Engineer: The target is UDP-4-amino-4,6-dideoxy-N-acetyl-beta-L-altrosamine N-acetyltransferase from Helicobacter: MIEFKNFVDLNAVERVLVFAWRNHLHIAPLMKTQTIPLKEHLKFIESLKQDKSKRYFLVIDGDEVLGVVCFVDIKLGISCEFGIYQNPDLRGFGAKLMEAMLQYASEVLKVKILHACAFNHNKKAIALYTKFGFCLTKKDTTMSYFLLEISANTCDTNCKNTESQTAIPNNSAGGGGI

The starting design is a 75-residue minibinder: SKVVALVKTGVLNQEVIEKLREIVLEFNDETFFEAAGELQEYIDEARKKGKHHLGDIGQKIMSIRIKIYMAKIAQ

Co-folded model of the target and the binder:
């Protein structure tokens, strides 16, 4: 059973856990801001209490802490941008994180349009987004930009594209604003 | 800091892990946060200076200390 735990509700250990992931050798270089100090990380979590345009979640499946799913620039019922990064001690959970993200975006945020971006060298994220039907809409010298239109009317509440595939990367990190 | 001193030993063996456990078991939430910030600053500085082995040990110690503290507060 997948659980989304909002960053604002994280306990001390969980806050340090996502801090450590955010600054991890294999995750931080894929972020726009690179590494961050602890005080900045904690101040960011506190700011989420007042910012309705952002939601950040620790993603839990049973006893396994899978990674982070985040949403920024949220316009409820319309659009948002998402980001994901996987627990660096795990491999092969990118597709599960994407599926969980899509379900939340469609069922809770009710958005019609999802945006994503990734550094051009982040081949794993680009492949993952493409596998899930995201289309490249723009590319500059450093970044690729993606869009997915979500259909809200085809299946039950757990509906996913039946042609969805397991994510390829062992370690998956997407662009997302922390 | 006591955790950073363990990283500076340059090794991650059973003795270091047991010393880490003793340090972490004395933490409360405030000291747990403070130690996390200090350790990450050291990791970042070590990697900037090309001391990647120490950065890697620091990152592993960060993971281990979280597991120890999680087990402690679950009691």
């Amino acid at each position: 059973m997948i659980e989304f735990k909002n960053f604002v509700d994280l306990n001390a250990v969980e806050r340090v856990l996502v801090f450590a992931w955010r600054n991890h050798l294999h995750i931080a270089p894929l972020m726009k801001t690179q590494t961050i100090p602890l005080k900045e990380h904690l101040k960011f979590i506190e700011s989420l209490k007042q910012d309705k345009s952002k939601r950040y979640f620790l993603v839990i499946d049973g006893d396994e802490v899978l990674g982070v799913v985040c949403f920024v620039d949220i316009k409820l019922g319309i659009s948002c941008e998402f980001g994901i990064y996987q627990n660096p001690d795990l491999r092969g959970f990118g597709a599960k994180l994407m599926e969980a993200m899509l379900q939340y975006a469609s069922e809770v945020l009710k958005v019609k349009i999802l945006h994503a971006c990734a550094f051009n060298h982040n081949k794993k994220a680009i492949a993952l987004y493409t596998k899930f039907g995201f289309c490249l809409t723009k590319k500059d010298t450093t970044m690729s930009y993606f869009l997915l239109e979500i259909s809200a009317n085809t299946c039950d509440t757990n509906c996913k594209n039946t042609e969805s595939q397991t994510a390829i990367p062992n370690n998956s990190a997407g662009g997302g604003g922390i | 800091s006591k955790v950073v001193a363990l990283v500076k030993t340059g090794v991650l063996n059973q003795e270091v892990i047991e010393k880490l456990r003793e340090i972490v078991l004395e933490f409360n939430d405030e000291t747990f946060f403070e130690a996390a910030g200090e350790l990450q600053e050291y990791i970042d500085e070590a990697r900037k200076k090309g001391k990647h082995h120490l950065g890697d040990i620091g990152q592993k110690i960060m993971s281990i200390r979280i597991k120890i503290y999680m087990a402690k507060i679950a009691q």

How does it sit?

Analyst: All structures and binding changes here are computed predictions, not laboratory measurements. Binder helices 3 and 4 cover a largely nonpolar target helix. On helix 3, Phe32 meets target Val13 and Val16, while Phe33 nestles among target Ala12, Arg15, Val16, Leu38 and Leu42. Helix 4 adds Ile66 against target Val16 and Leu17, with its Tyr69, Met70 and Ile73 around target Val13. The binder's polar Gln40, Arg47 and Gln59 reach the target's Asn23 to Leu25 stretch.

Engineer: What about glutamine in place of binder Lys19, leucine in place of Phe32 and tyrosine in place of Phe33?

Analyst: The modelled interaction gets much weaker, with no reliable placement on the target. Lys19, on helix 2, has no steady contact, so disturbing the two interface rings is the likelier cause, though this trial cannot separate the mutations.

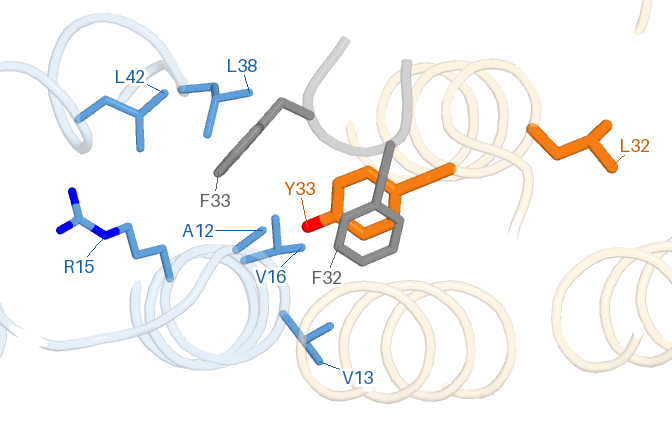
Leucine in place of Phe32 and tyrosine in place of Phe33 are overlaid on the earlier pose, with old side chains gray, new ones orange and target residues, including Val13 and Val16, blue. The close-ups each come from a single predicted structure, whose polar contacts are dashed; the text counts only contacts that most of the models share.

Engineer: And tyrosine in place of binder Gln59?

Analyst: That is expected to reduce affinity greatly. Glutamine, on helix 4, hydrogen-bonds to target His24 and the Leu25 backbone. Tyrosine rests against both and bonds to the target's Asn23 backbone instead. Its bulk may suit this loop poorly.

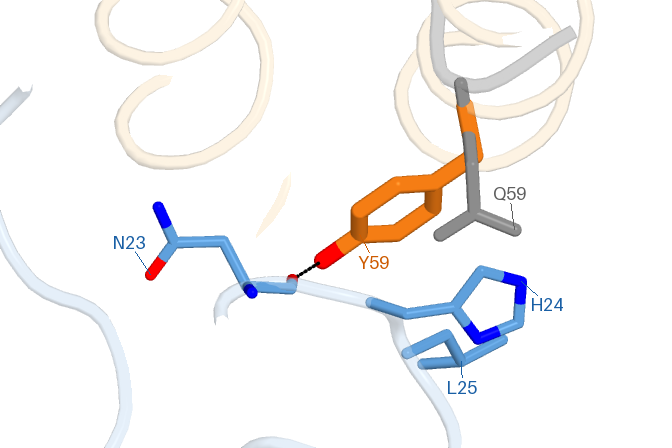
Tyrosine in place of Gln59, beside target Asn23, His24 and Leu25.

Engineer: Lysine in place of binder Arg47?

Analyst: The modelled interaction becomes far weaker. Arginine lies against target Leu25, whereas the lysine variant has no dependable pose. Both are positive, so charge alone cannot explain it.

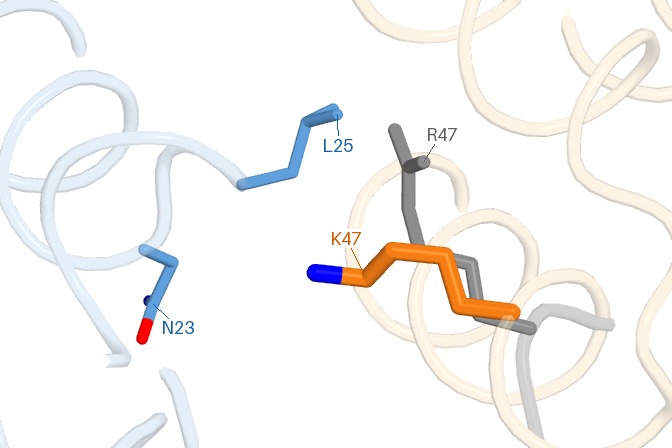
Lysine in place of Arg47, near target Asn23 and Leu25.

Engineer: How about glutamine in place of binder Phe32, leucine in place of Gln40 and glutamate in place of Ser63?

Analyst: Together they are expected to reduce affinity sharply, and the docking becomes uncertain. A polar group replaces the ring on the target valines, the amide beside target Phe19 and Asn23 disappears, and an acid arrives where serine grazes target Asp89. Any could contribute.

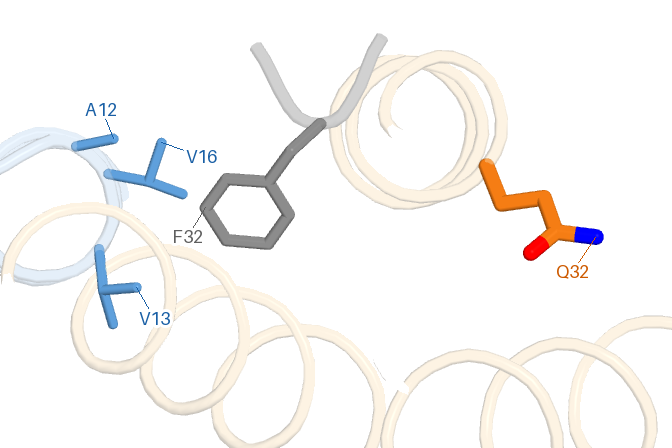
Glutamine in place of Phe32, overlaid on the earlier pose by target Ala12, Val13 and Val16.

Engineer: Glutamate in place of binder Phe33, alanine in place of Ser63 and leucine in place of Tyr69?

Analyst: The modelled interaction gets much weaker, and no clear pose emerges. Burying a charge near target Val16 and Leu42 is plausibly costly, but losing the tyrosine ring against target Val13 could also matter.

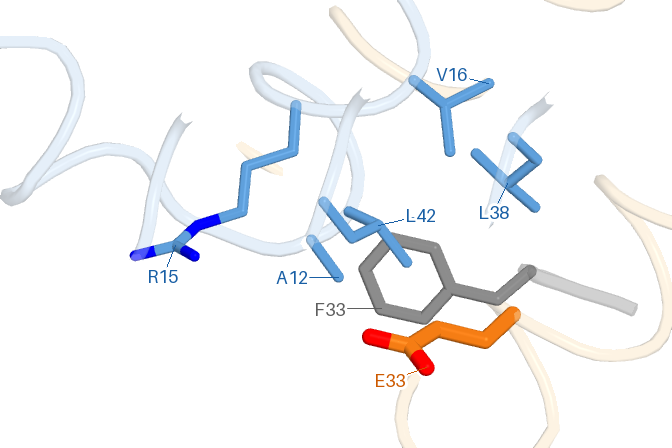
Glutamate in place of Phe33, overlaid on the earlier pose by target Val16, Leu38 and Leu42.

Engineer: Threonine in place of binder Asp44?

Analyst: This is expected to enhance affinity, and it becomes the running best. Aspartate, on helix 3, touches target Thr35, while threonine has no steady partner. The pose shifts: binder Thr9 meets target His24 and forms a backbone hydrogen bond with target Leu25, and binder Val11 reaches target Ala20. Contacts from binder Phe33 to target Leu38 and binder Gln40 to target Asn23 lapse, as does binder Gln59's bond to target His24. The benefit may come from this resettling.

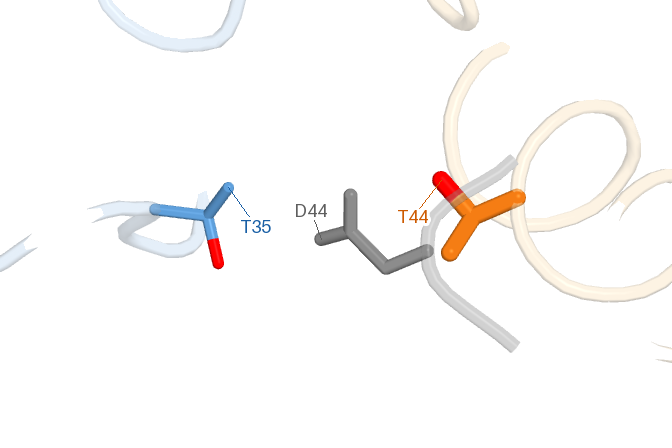
Threonine in place of Asp44, near target Thr35.

Engineer: On that design, tyrosine in place of binder Phe33?

Analyst: Predicted affinity is about the same, so the mutation is not kept. The ring loses target Arg15 but retains Ala12, Val16 and Leu42, suggesting room for a hydroxyl.

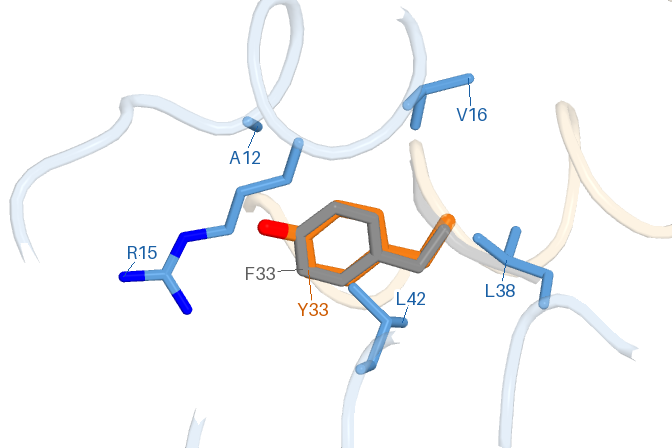
Tyrosine in place of Phe33, among target Ala12, Arg15, Val16 and Leu42.

Engineer: Leucine in place of binder Phe32, alone?

Analyst: The modelled interaction gets far weaker. In the running best, phenylalanine covers target Ala12, Val13 and Val16, but with leucine the binder cannot be placed reliably. Hydrophobicity alone seems insufficient.

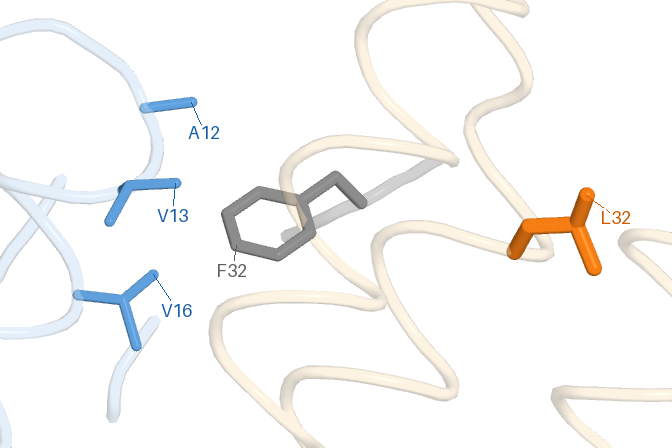
Leucine in place of Phe32, overlaid on the earlier pose by target Ala12, Val13 and Val16.

Engineer: Arginine in place of binder Phe32?

Analyst: It is expected to reduce affinity greatly, leaving no convincing pose. A flexible, charged side chain is probably a poor substitute for a flat ring on the target's valines.

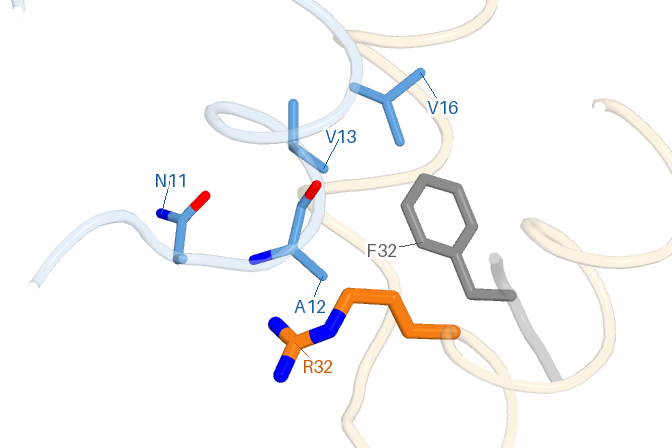
Arginine in place of Phe32, overlaid on the earlier pose by target Asn11, Ala12, Val13 and Val16.

Engineer: What of aspartate in place of binder Gln14, glutamine in place of Arg21 and tyrosine in place of Phe32?

Analyst: The modelled interaction becomes much weaker, with the pose unresolved. In the running best, Gln14 and Arg21 on helix 2 touch target Leu17 and Val13, respectively. With both changed, the loss cannot be pinned on tyrosine's hydroxyl.

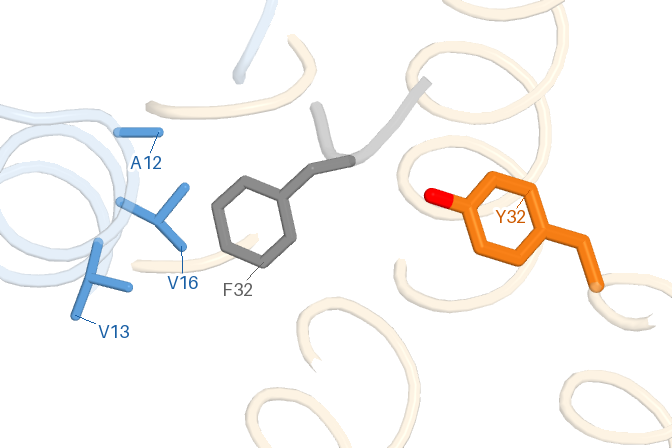
Tyrosine in place of Phe32, overlaid on the earlier pose by target Ala12, Val13 and Val16.

Engineer: Aspartate in place of binder Glu22, tyrosine in place of Phe33 and aspartate in place of Glu38?

Analyst: The set is expected to enhance affinity, and all three join the running best. Binder Tyr33 trades target Arg15 for Leu38. The pose shifts, restoring binder Gln40 against target Asn23 and binder Gln59's bond to target His24, while binder Thr9 and Val11 lose their recent contacts. Neither acidic position, on helices 2 and 3, steadily touches the target before or after. Tyrosine alone is neutral, so the shorter acids may help indirectly or in combination with it.

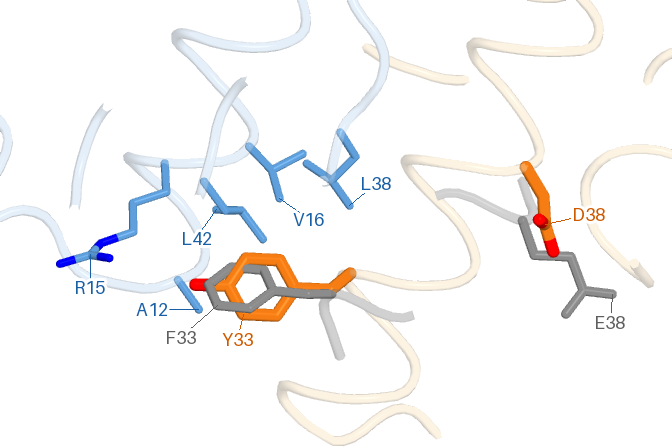
Tyrosine in place of Phe33 and aspartate in place of Glu38, with target Val16, Leu38 and Leu42.

Engineer: In this new setting, leucine in place of binder Phe32?

Analyst: Again the modelled interaction gets far weaker. Without the ring on target Val13 and Val16, no trustworthy pose remains, suggesting that both arrangements depend on its broad face.

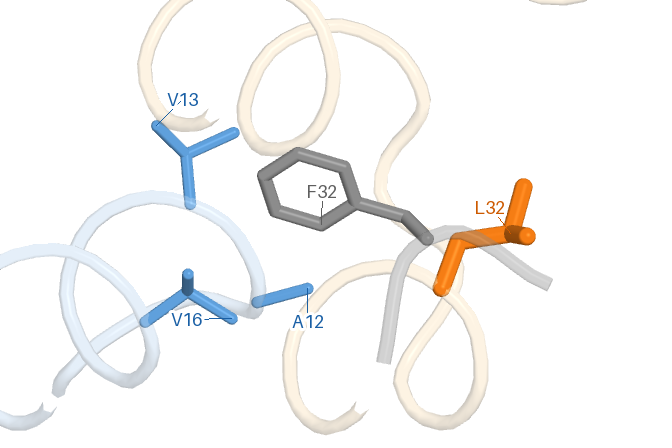
Leucine in place of Phe32, overlaid on the earlier pose by target Ala12, Val13 and Val16.

Engineer: Arginine in place of binder Gln40?

Analyst: That is expected to reduce affinity sharply. Glutamine fits against target Phe19 and Asn23, while arginine leaves the placement uncertain. Its length or charge may be hard to accommodate.

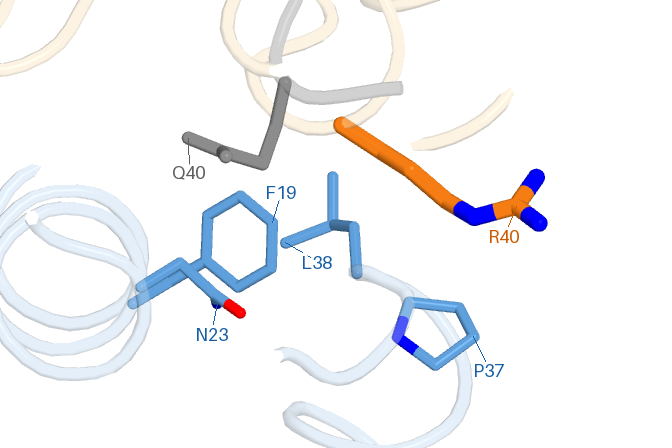
Arginine in place of Gln40, near target Phe19, Asn23, Pro37 and Leu38.

Engineer: Glutamate in place of binder Asp29?

Analyst: The modelled interaction is essentially unchanged, so aspartate stays. Either acid touches target Ala12 from helix 3. Binder Tyr33 gains a hydrogen bond to target Arg15 without evident benefit.

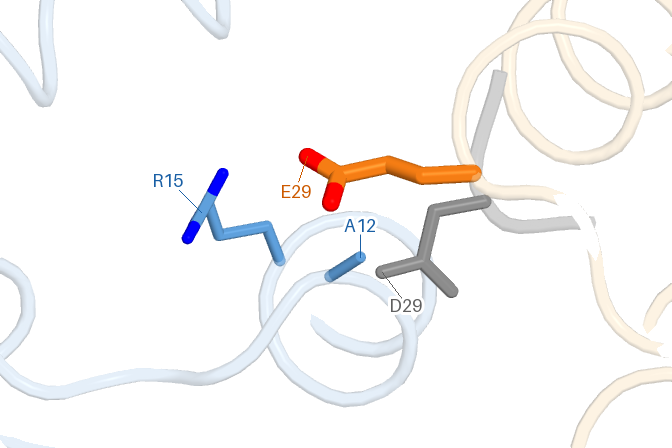
Glutamate in place of Asp29, beside target Ala12 and Arg15.

Engineer: Methionine in place of binder Arg65?

Analyst: The modelled interaction gets stronger, making this the running best. Arginine, on helix 4, only brushes target Val16, and methionine makes no steady contact, so contacts do not explain the gain. Removing a charge beside the nonpolar patch might help.

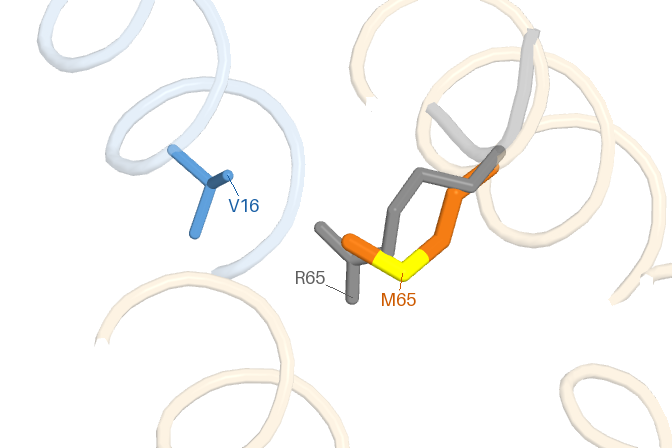
Methionine in place of Arg65, near target Val16.

Engineer: Alanine in place of binder Gln59?

Analyst: Predicted affinity holds about level, and glutamine stays. Alanine gives up the hydrogen bonds to target His24 and Leu25, so they seem dispensable here. That fits bulk being tyrosine's problem, although that trial uses an earlier design.

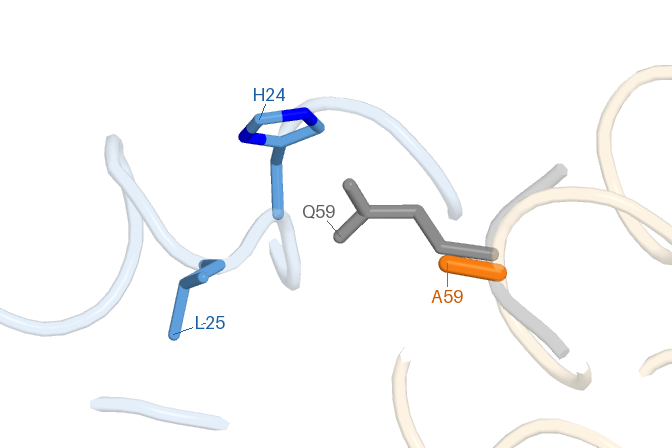
Alanine in place of Gln59, beside target His24 and Leu25.

Engineer: Glutamate in place of binder Arg47?

Analyst: The modelled interaction stays about the same, and the mutation is not carried forward. Glutamate still leans on target Leu25, joined by binder Gln59, and binder Tyr33 bonds to target Arg15. Positive charge appears unnecessary here, and lysine's large loss in the starting design remains unexplained.

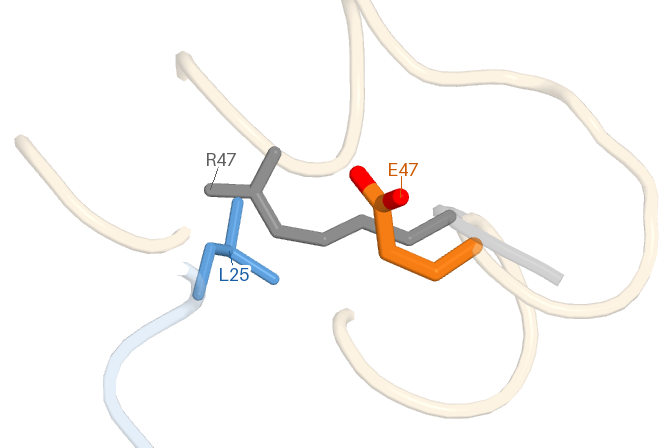
Glutamate in place of Arg47, beside target Leu25.

Engineer: Which design is best overall?

Analyst: The one carrying binder Asp22, Tyr33, Asp38, Thr44 and Met65. Its interface is confidently predicted, and its modelled interaction is far stronger than the starting design's: SKVVALVKTGVLNQEVIEKLRDIVLEFNDETFYEAAGDLQEYITEARKKGKHHLGDIGQKIMSIMIKIYMAKIAQ

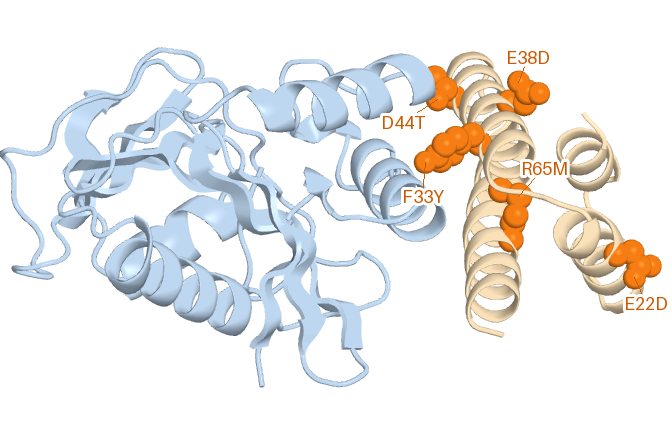
The final complex, with the target pale blue, the binder pale orange and side chains that differ from the start as orange spheres.

Engineer: What does this target want from a binder?

Analyst: The predictions favor nonpolar cover over target Val13, Val16 and their neighbors. On the binder, that means phenylalanine at 32 and phenylalanine or tyrosine at 33, supported by Ala36, Ile66, Tyr69, Met70 and Ile73. They also favor binder Gln40 against target Phe19 and Asn23, and uncharged threonine and methionine at binder positions 44 and 65, though neither makes steady contact.

By the target's His24 and Leu25 loop, the final binder tolerates alanine at 59 or glutamate at 47. The predictions argue against leucine or arginine at binder position 32, arginine at 40 and, at least in the starting design, lysine at 47 or tyrosine at 59.